# Fitting a helical minibinder to a ribonuclease P protein

An arginine-rich surface poses a particular chemical problem: its charges are well solvated and mobile, so a binder must repay the cost of displacing water from them. The site studied here, on the ribonuclease P protein component of Alloalcanivorax, combined arginine-rich loops with nonpolar residues on helices and strands.

Target sequence: MVHRSALPDSPSLSFTRDQRLLGGDQFRAVFDAPDFRVSDRYILILARRNNLPQARLGLVVGRRRARRAVDRGAIKRRAREQFRLRQHALAGLDLIVLLRAPCPPDGGRSATPLLASLLDKLLAKRQQD

Starting sequence of the 84-residue minibinder: DEEEDELYEEIFDKLFKKLMKDNGPAFDAALAKFDRAAAESGADDSDDDLFELLEEIVDDFMDDVFDEAEFYMRDIFAELFRRQ

This is the structural model for those sequences.
Amino acid sequence: MVHRSALPDSPSLSFTRDQRLLGGDQFRAVFDAPDFRVSDRYILILARRNNLPQARLGLVVGRRRARRAVDRGAIKRRAREQFRLRQHALAGLDLIVLLRAPCPPDGGRSATPLLASLLDKLLAKRQQD
Amino acid sequence: DEEEDELYEEIFDKLFKKLMKDNGPAFDAALAKFDRAAAESGADDSDDDLFELLEEIVDDFMDDVFDEAEFYMRDIFAELFRRQ
């Protein structure tokens, strides 16, 4: 059980294998033809419809945009948290969250409100269809 | 001002799409490294290890793309606004 995907019969707030972009083709599909784009000067989010009952997330936080591994890890954790909180609303989308410019090295604290704002903008755009 | 910010993001979006296309072979090569590592993974490798490897490969590729985009955006906007 530990090495398998989460149980299918109940919604989970955890970040499971089914909620990750797990292959290069999945990343490529979103990069090539996003259906939605939201951004600010630090963060870019691309999203593409996936025809699945759940949302999936890919994260891009490069060493040139967050030099320390602890900072990259912190930003990724906060992105996963903000995604998890919205996962049912995001259902049917593959997302890539990208850090496009350096953030302050504050354990991702400054990234959290940016991520929340951008994900809410994305959901608003999706409702307009 | 707001008109410059909107123009910047419009040009950036078009440039980003072009750079992703132009760097397609490099992206394919990077993903082929992942595919070989995934095929070679032993029984002891976890899905989390392979997922981390994929993210690292995409992270490094995207750093290069964003650096290239910033280089061109700097030149484009210096030509359009600072020298005129």
């Amino acid at each position: 059980m530990v090495h398998r995907s989460a149980l299918p019969d109940s919604p989970s707030l955890s970040f499971t294998r089914d909620q990750r972009l797990l292959g290069g083709d999945q990343f490529r599909a979103v990069f090539d033809a996003p259906d939605f784009r939201v951004s600010d000067r630090y963060i870019l989010i691309l999203a593409r419809r996936n025809n699945l009952p759940q949302a999936r997330l890919g994260l891009v936080v490069g060493r040139r945009r967050a030099r320390r591994a602890v900072d990259r890890g912190a930003i990724k954790r906060r992105a996963r948290e903000q995604f998890r909180l919205r996962q049912h609303a995001l259902a049917g989308l593959d997302l890539i969250v990208l850090l496009r410019a350096p953030c302050p090295p504050d354990g991702g604290r400054s990234a959290t409100p940016l991520l929340a704002s951008l994900l809410d903008k994305l959901l608003a755009k999706r409702q307009q269809d | 001002d707001e008109e410059e910010d909107e123009l910047y993001e419009e040009i950036f979006d078009k440039l980003f799409k072009k750079l992703m296309k132009d760097n397609g072979p490099a992206f394919d090569a990077a993903l082929a490294k992942f595919d070989r590592a995934a095929a070679e993974s032993g029984a002891d490798d976890s899905d989390d290890d392979l997922f981390e490897l994929l993210e690292e490969i995409v992270d490094d590729f995207m750093d290069d793309v964003f650096d290239e985009a910033e280089f061109y955006m700097r030149d484009i906007f210096a030509e359009l606004f600072r020298r005129q």

All structures and binding outcomes were predictions, with no affinity measurements behind them. In each round, a script mutated the best binder so far, called the parent sequence, and the variant was compared with that parent.

## Round 1: D63S

D63S, in the binder's second helix, came out behind in the prediction and was discarded. Asp63 had hydrogen-bonded to the backbone of target Arg63 and Arg64 and formed a salt bridge with Arg65. Serine merely rested against target Arg64, suggesting that this loop needed the reach and charge of a carboxylate.

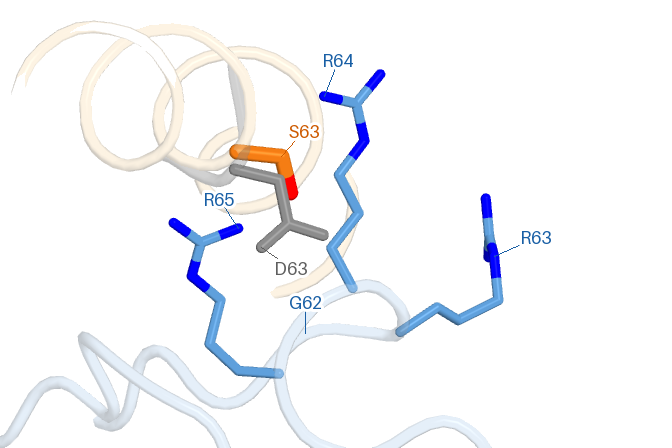
D63S beside target Gly62, Arg63, Arg64 and Arg65, with the old side chain gray, the new one orange and target residues blue. Here and below, any dashes link polar atoms that lie close in one sampled model; a bond that most other predictions lack is treated as absent in the text.

## Round 2: D47N

Predicted affinity increased with D47N, in the second helix, and this variant became the parent sequence. Asp47 had only grazed target Arg17, and the neutral asparagine made no lasting contact, so the interface did not explain the gain.

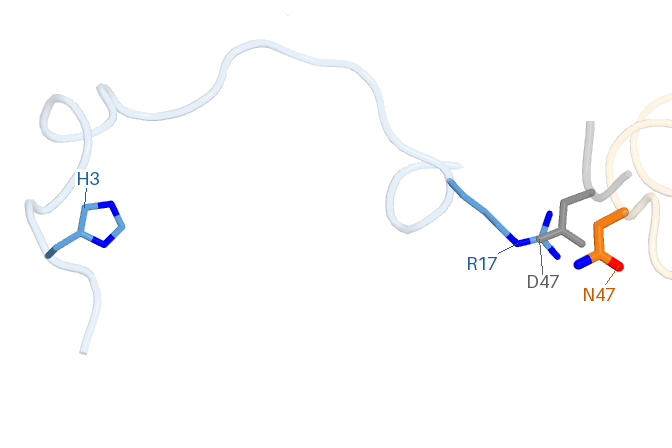
D47N with target His3 and Arg17.

## Round 3: D35Y

D35Y, in the first helix, left predicted affinity about level and was not retained. Aspartate had made no stable contact, whereas tyrosine hydrogen-bonded to the backbone of target Gly24 and Asp25. These bonds may only have replaced equivalent ones to water.

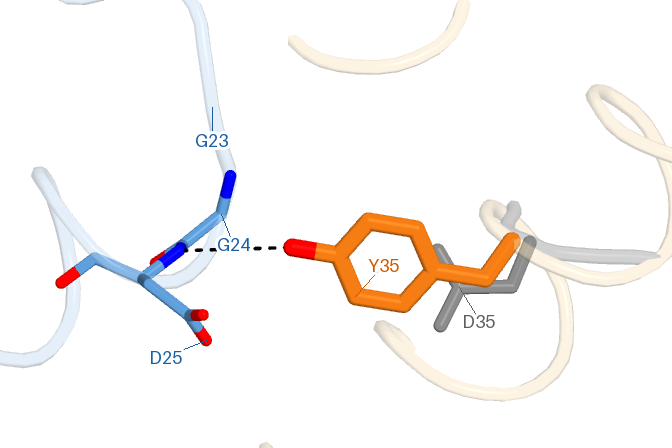
D35Y with target Gly23, Gly24 and Asp25.

## Round 4: E9T

The predicted effect of E9T, in the first helix, was neutral, and the parent stood. Glu9 had bonded to target Ser39 and Arg100, while threonine lay against Ser39 and Asp40. Binder Asp13 took over both the hydrogen bond and the salt bridge, which probably compensated.

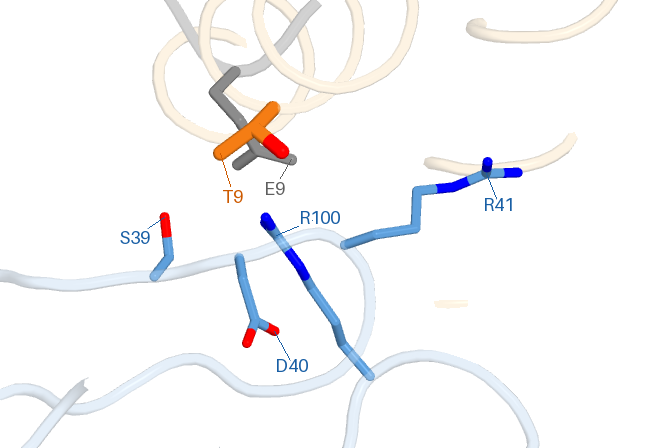
E9T with target Ser39, Asp40, Arg41 and Arg100.

## Round 5: G24L, D35Y and A37S

Together, G24L, D35Y and A37S came out ahead in the prediction, and all three first-helix mutations entered the parent sequence. Binder Gly24 had offered target Arg28 a backbone hydrogen bond; leucine instead packed against Arg28 and Asp32. Tyr35 bonded to the backbone of target Gly24, and position 37 stayed off the interface. Since D35Y alone had been neutral, leucine, which adds buried surface and favors helices, was a plausible contributor, though it was not tested alone.

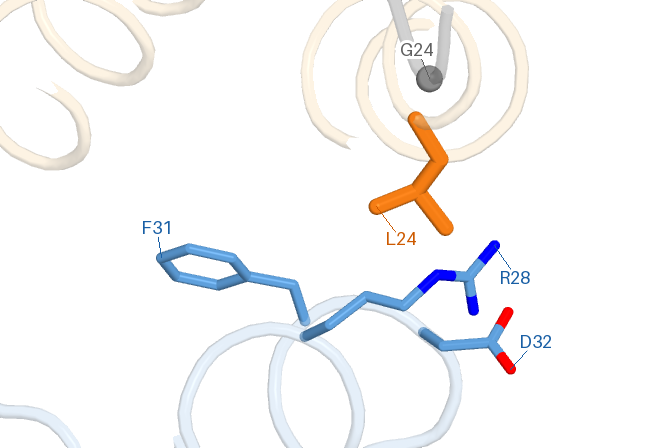
G24L with target Arg28, Phe31 and Asp32.

## Round 6: E9K, F51L and D64K

Predicted affinity decreased with E9K, F51L and D64K, which were dropped. The lysines removed the salt bridges from binder position 9 to target Arg100 and from position 64 to target Arg64. Leu51 kept phenylalanine's contact with target Leu22 and added Arg20. Reversing two charges opposite arginines seemed the likelier cause.

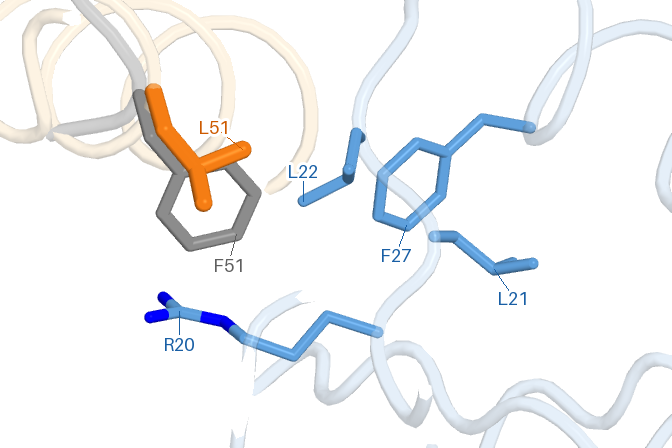
F51L with target Arg20, Leu21, Leu22 and Phe27.

## Round 7: D67N

D67N, in the second helix, was predicted to be harmful and was rejected. Asp67 had formed salt bridges with target Arg64 and Arg65, but asparagine held neither. The binder also shifted, its Glu9 and Phe12 moving from target Arg100 to Arg37. Because the two side chains are similar in size, the charge itself probably anchored the pose.

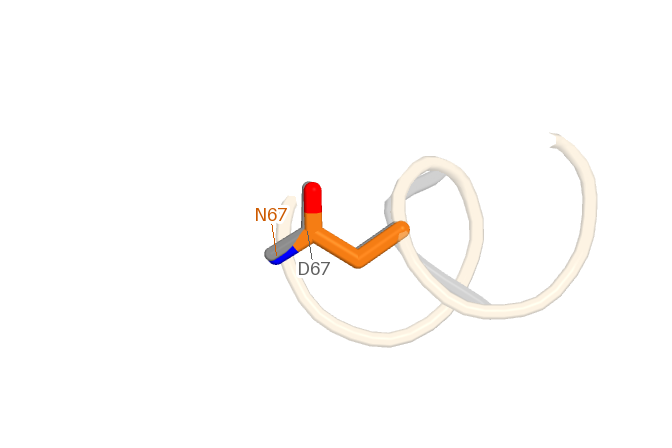
D67N, with the old binder laid onto the new pose and no target residue near enough to draw.

## Round 8: E9M, F16M and F27V

The combination of E9M, F16M and F27V fell far behind in the prediction and was discarded. Met9 touched target Arg100 without the former salt bridge. Phe16 had packed against target Leu44 and Leu46, and binder Phe27 against target Arg28 and Phe31; neither replacement kept steady contact. Losing both rings plausibly loosened the first helix.

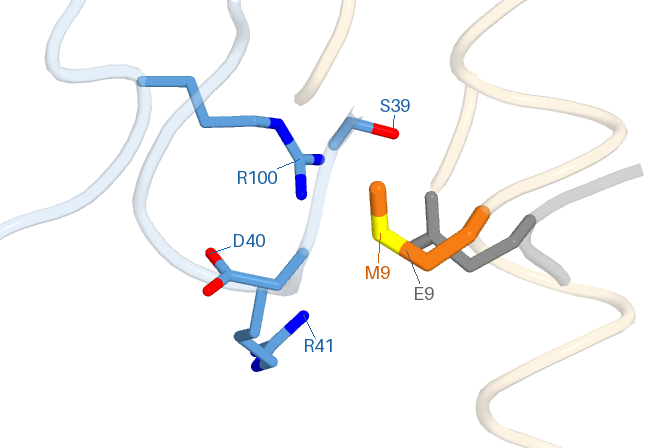
E9M with target Ser39, Asp40, Arg41 and Arg100.

## Round 9: D28S, N47S and F66Y

D28S, N47S and F66Y had a strongly negative predicted effect and were not kept. Ser28 gave up aspartate's salt bridge with target Arg28, and position 47 remained out of contact. Phe66, in the second helix, had lain among target Leu44, Arg65, Leu98 and Arg100; tyrosine retained only the last two. The lost charge or a poorly accommodated hydroxyl could have been responsible.

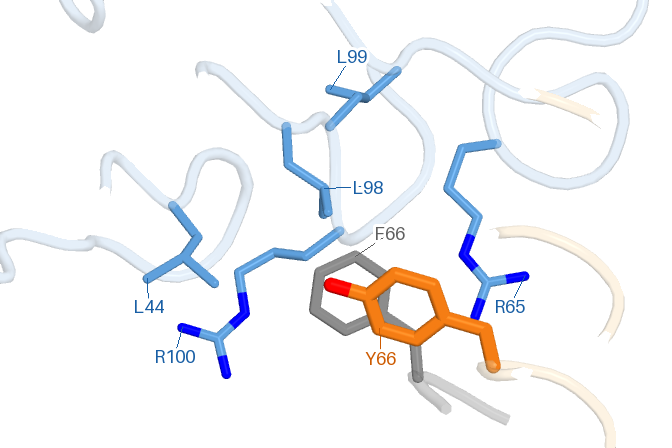
F66Y with target Leu44, Arg65, Leu98, Leu99 and Arg100.

## Round 10: Y35L, F61W and F66Q

With Y35L, F61W and F66Q, predicted affinity decreased, so the parent remained. Leu35 could not make tyrosine's hydrogen bond, while Trp61 met target Phe31 as phenylalanine had. Gln66 bonded to the backbone of target Leu99 but left Leu44, Leu98 and Arg100, perhaps a poor exchange in a partly nonpolar patch.

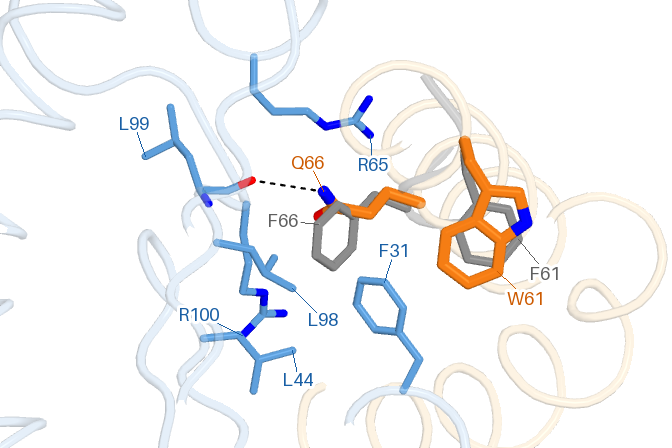
F66Q and F61W with target Phe31, Leu44, Arg65, Leu98, Leu99 and Arg100.

## Round 11: D13Y, L24W and Y35Q

D13Y, L24W and Y35Q were predicted to be very harmful and were rejected. Tyr13 packed on target Arg37 and Leu46 but lacked aspartate's salt bridge to Arg37, and Gln35 lost the bond to target Gly24. Trp24 hydrogen-bonded to target Asp32 and reached Phe31, from which binder Phe27 and Phe61 withdrew, possibly crowded out.

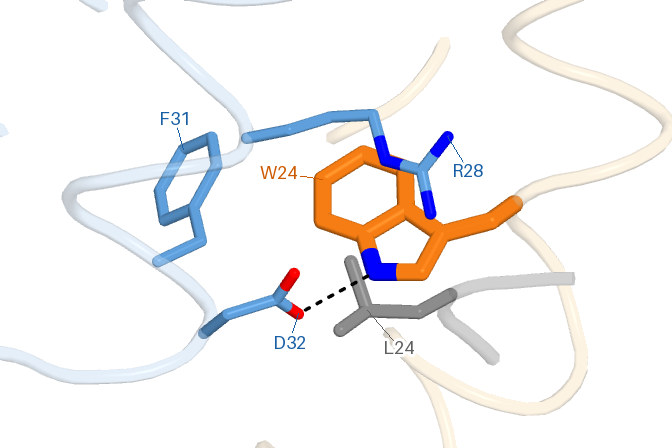
L24W with target Arg28, Phe31 and Asp32.

## Round 12: F27V, F51Y and F66Y

The variant carrying F27V, F51Y and F66Y came out far behind in the prediction and was dropped. The three phenylalanines had covered target Phe31, Leu22 and Leu98, respectively, among other residues. The variant could not be placed reliably on the target, so its contacts offered no explanation.

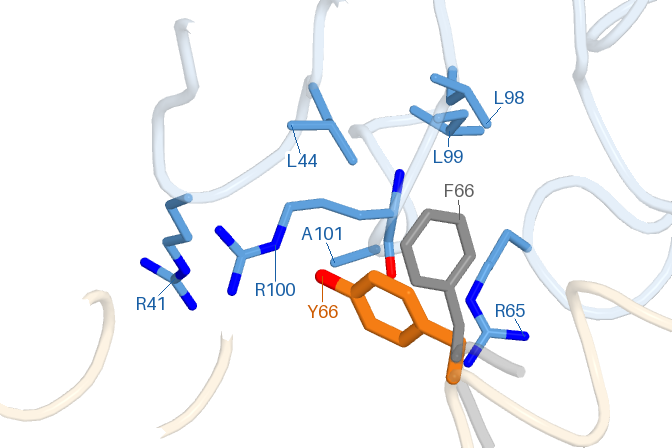
F66Y, with the variant laid onto the earlier design's pose, beside target Arg41, Leu44, Arg65, Leu98, Leu99, Arg100 and Ala101.

## Round 13: E9R, D13E and N47Q

Predicted affinity decreased sharply with E9R, D13E and N47Q, and none was retained. The salt bridges from binder positions 9 and 13 to target Arg100 and Arg37 both vanished, although Glu13 was still acidic. Position 47 again made no contact. Repulsion of Arg9 or the extra length of Glu13 may have contributed.

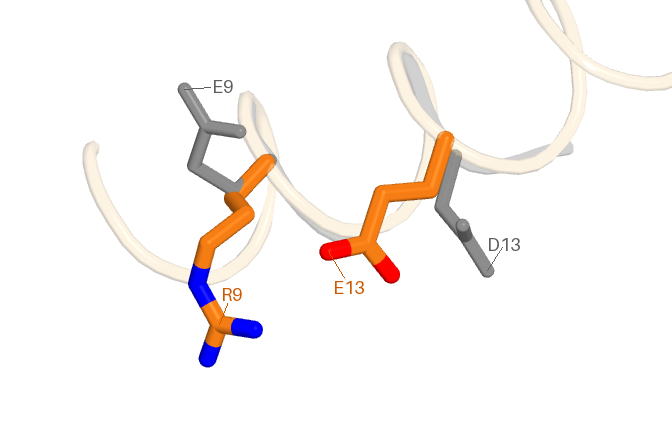
E9R and D13E, with the old binder laid onto the new pose and no target residue near enough to draw.

## Round 14: F51T

F51T, in the second helix, was predicted to be harmless but did not displace the parent. Phe51 had packed on target Leu22, whereas threonine only brushed Arg17, Arg20 and Leu22. The ring apparently contributed little here.

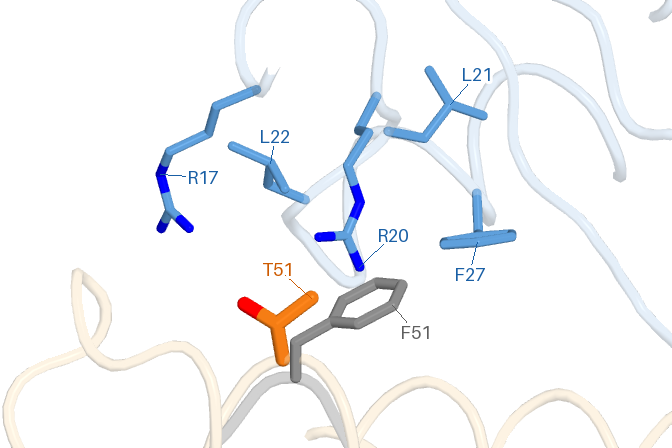
F51T with target Arg17, Arg20, Leu21, Leu22 and Phe27.

## Round 15: E2P

Predicted affinity was essentially unchanged by E2P, which was not adopted. Neither residue engaged the target, and proline is usually tolerated at the start of a helix.

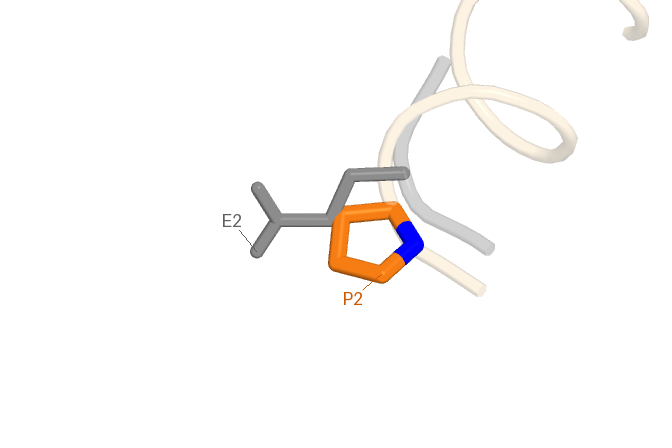
E2P, with no target residue near enough to draw.

## Round 16: F66L

F66L came out level in the prediction, leaving the parent in place. Leucine kept the contacts with target Arg65 and Arg100 but lost Leu44 and Leu98. A smaller nonpolar side chain against the arginines thus seemed sufficient.

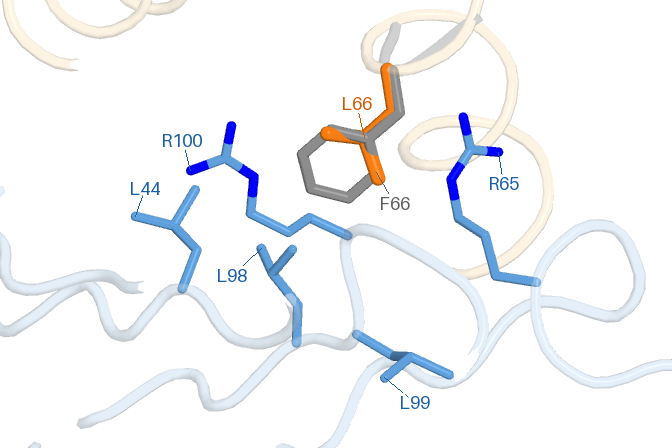
F66L with target Leu44, Arg65, Leu98, Leu99 and Arg100.

## Round 17: E56L

E56L, in the second helix, had no appreciable predicted effect and was not kept. In this parent, Glu56 had only skimmed target Arg63, and leucine made no steady contact, so little was probably at stake.

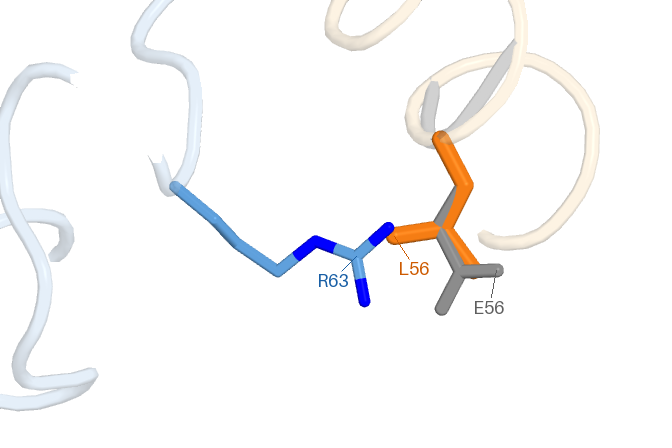
E56L with target Arg63.

## Round 18: F16I, L24Q and Y35S

F16I, L24Q and Y35S lowered predicted affinity greatly and were discarded. Ile16 lost touch with target Leu44 and Leu46, Gln24 scarcely reached target Arg28 and Asp32, and Ser35 missed the backbone of target Gly24. The first helix thus loosened at three points, whose costs could not be separated.

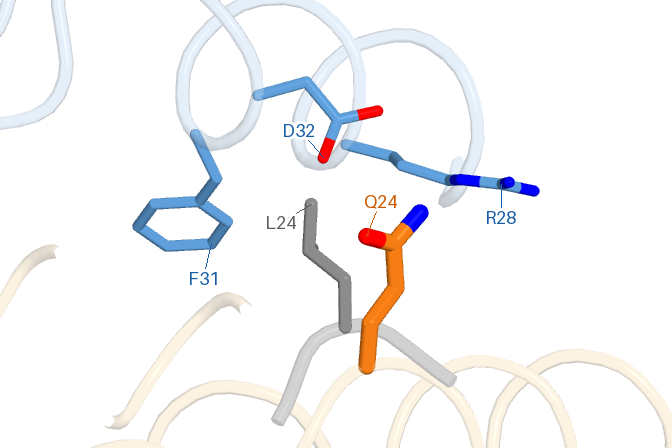
L24Q with target Arg28, Phe31 and Asp32.

## Round 19: F27L, L31F and V58I

Jointly, F27L, L31F and V58I were predicted to be harmless, and the parent stood. Leu27 kept target Phe31 but lost Arg28, which the binder's new Phe31 picked up while still covering target Gly24. Ile58, like valine, packed on target Phe27 and Phe31. The nonpolar cluster apparently tolerated this redistribution of bulk.

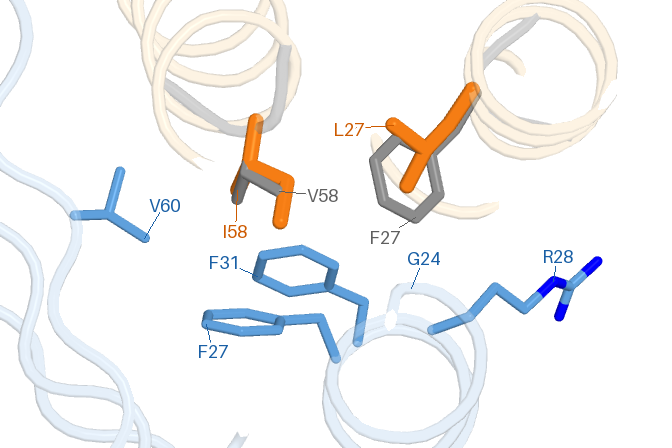
V58I and F27L with target Gly24, Phe27, Arg28, Phe31 and Val60.

## What the target wanted from a binder

The best design arose in round 5 and carried G24L, D35Y, A37S and D47N. It came out far ahead of the start in the prediction, with a confidently modelled interface.

Final sequence: DEEEDELYEEIFDKLFKKLMKDNLPAFDAALAKFYRSAAESGADDSNDDLFELLEEIVDDFMDDVFDEAEFYMRDIFAELFRRQ

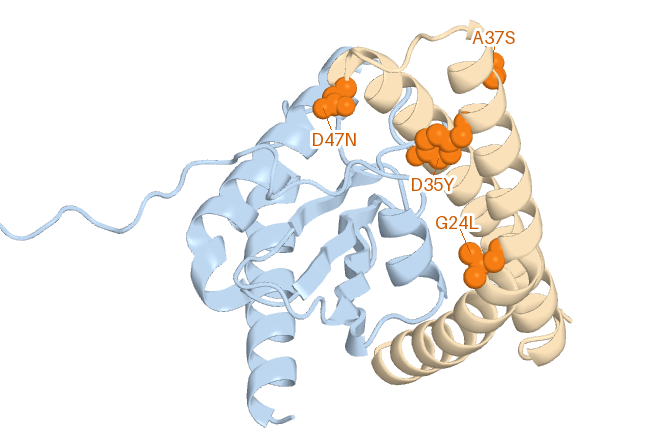
The final complex, with the target pale blue, the binder pale orange and side chains that differ from the start as orange spheres.

The predictions favored acidic residues facing the target's arginines. Single mutations gave the clearest support to binder Asp63 and Asp67, which held the loop from target Arg63 to Arg65. Binder Asp13 and Asp28 paired with target Arg37 and Arg28, but were changed only alongside other residues.

Nonpolar packing supplied the rest of the modelled grip. Binder Met20, Phe27, Val58, Phe61 and Met62 surrounded target Phe31, while binder Phe16 covered target Leu44 and Leu46 and binder Leu24 lay against target Arg28 and Asp32. Binder position 66 accepted phenylalanine or leucine, and positions 2, 9, 51 and 56 each tolerated a single substitution.

The predictions argued against neutralizing binder positions 63 or 67. Less certainly, because the mutations came in groups, they also disfavored positive charge at 9 or 64, replacing Phe16 or Leu24, valine at 27, and tyrosine or glutamine at 66.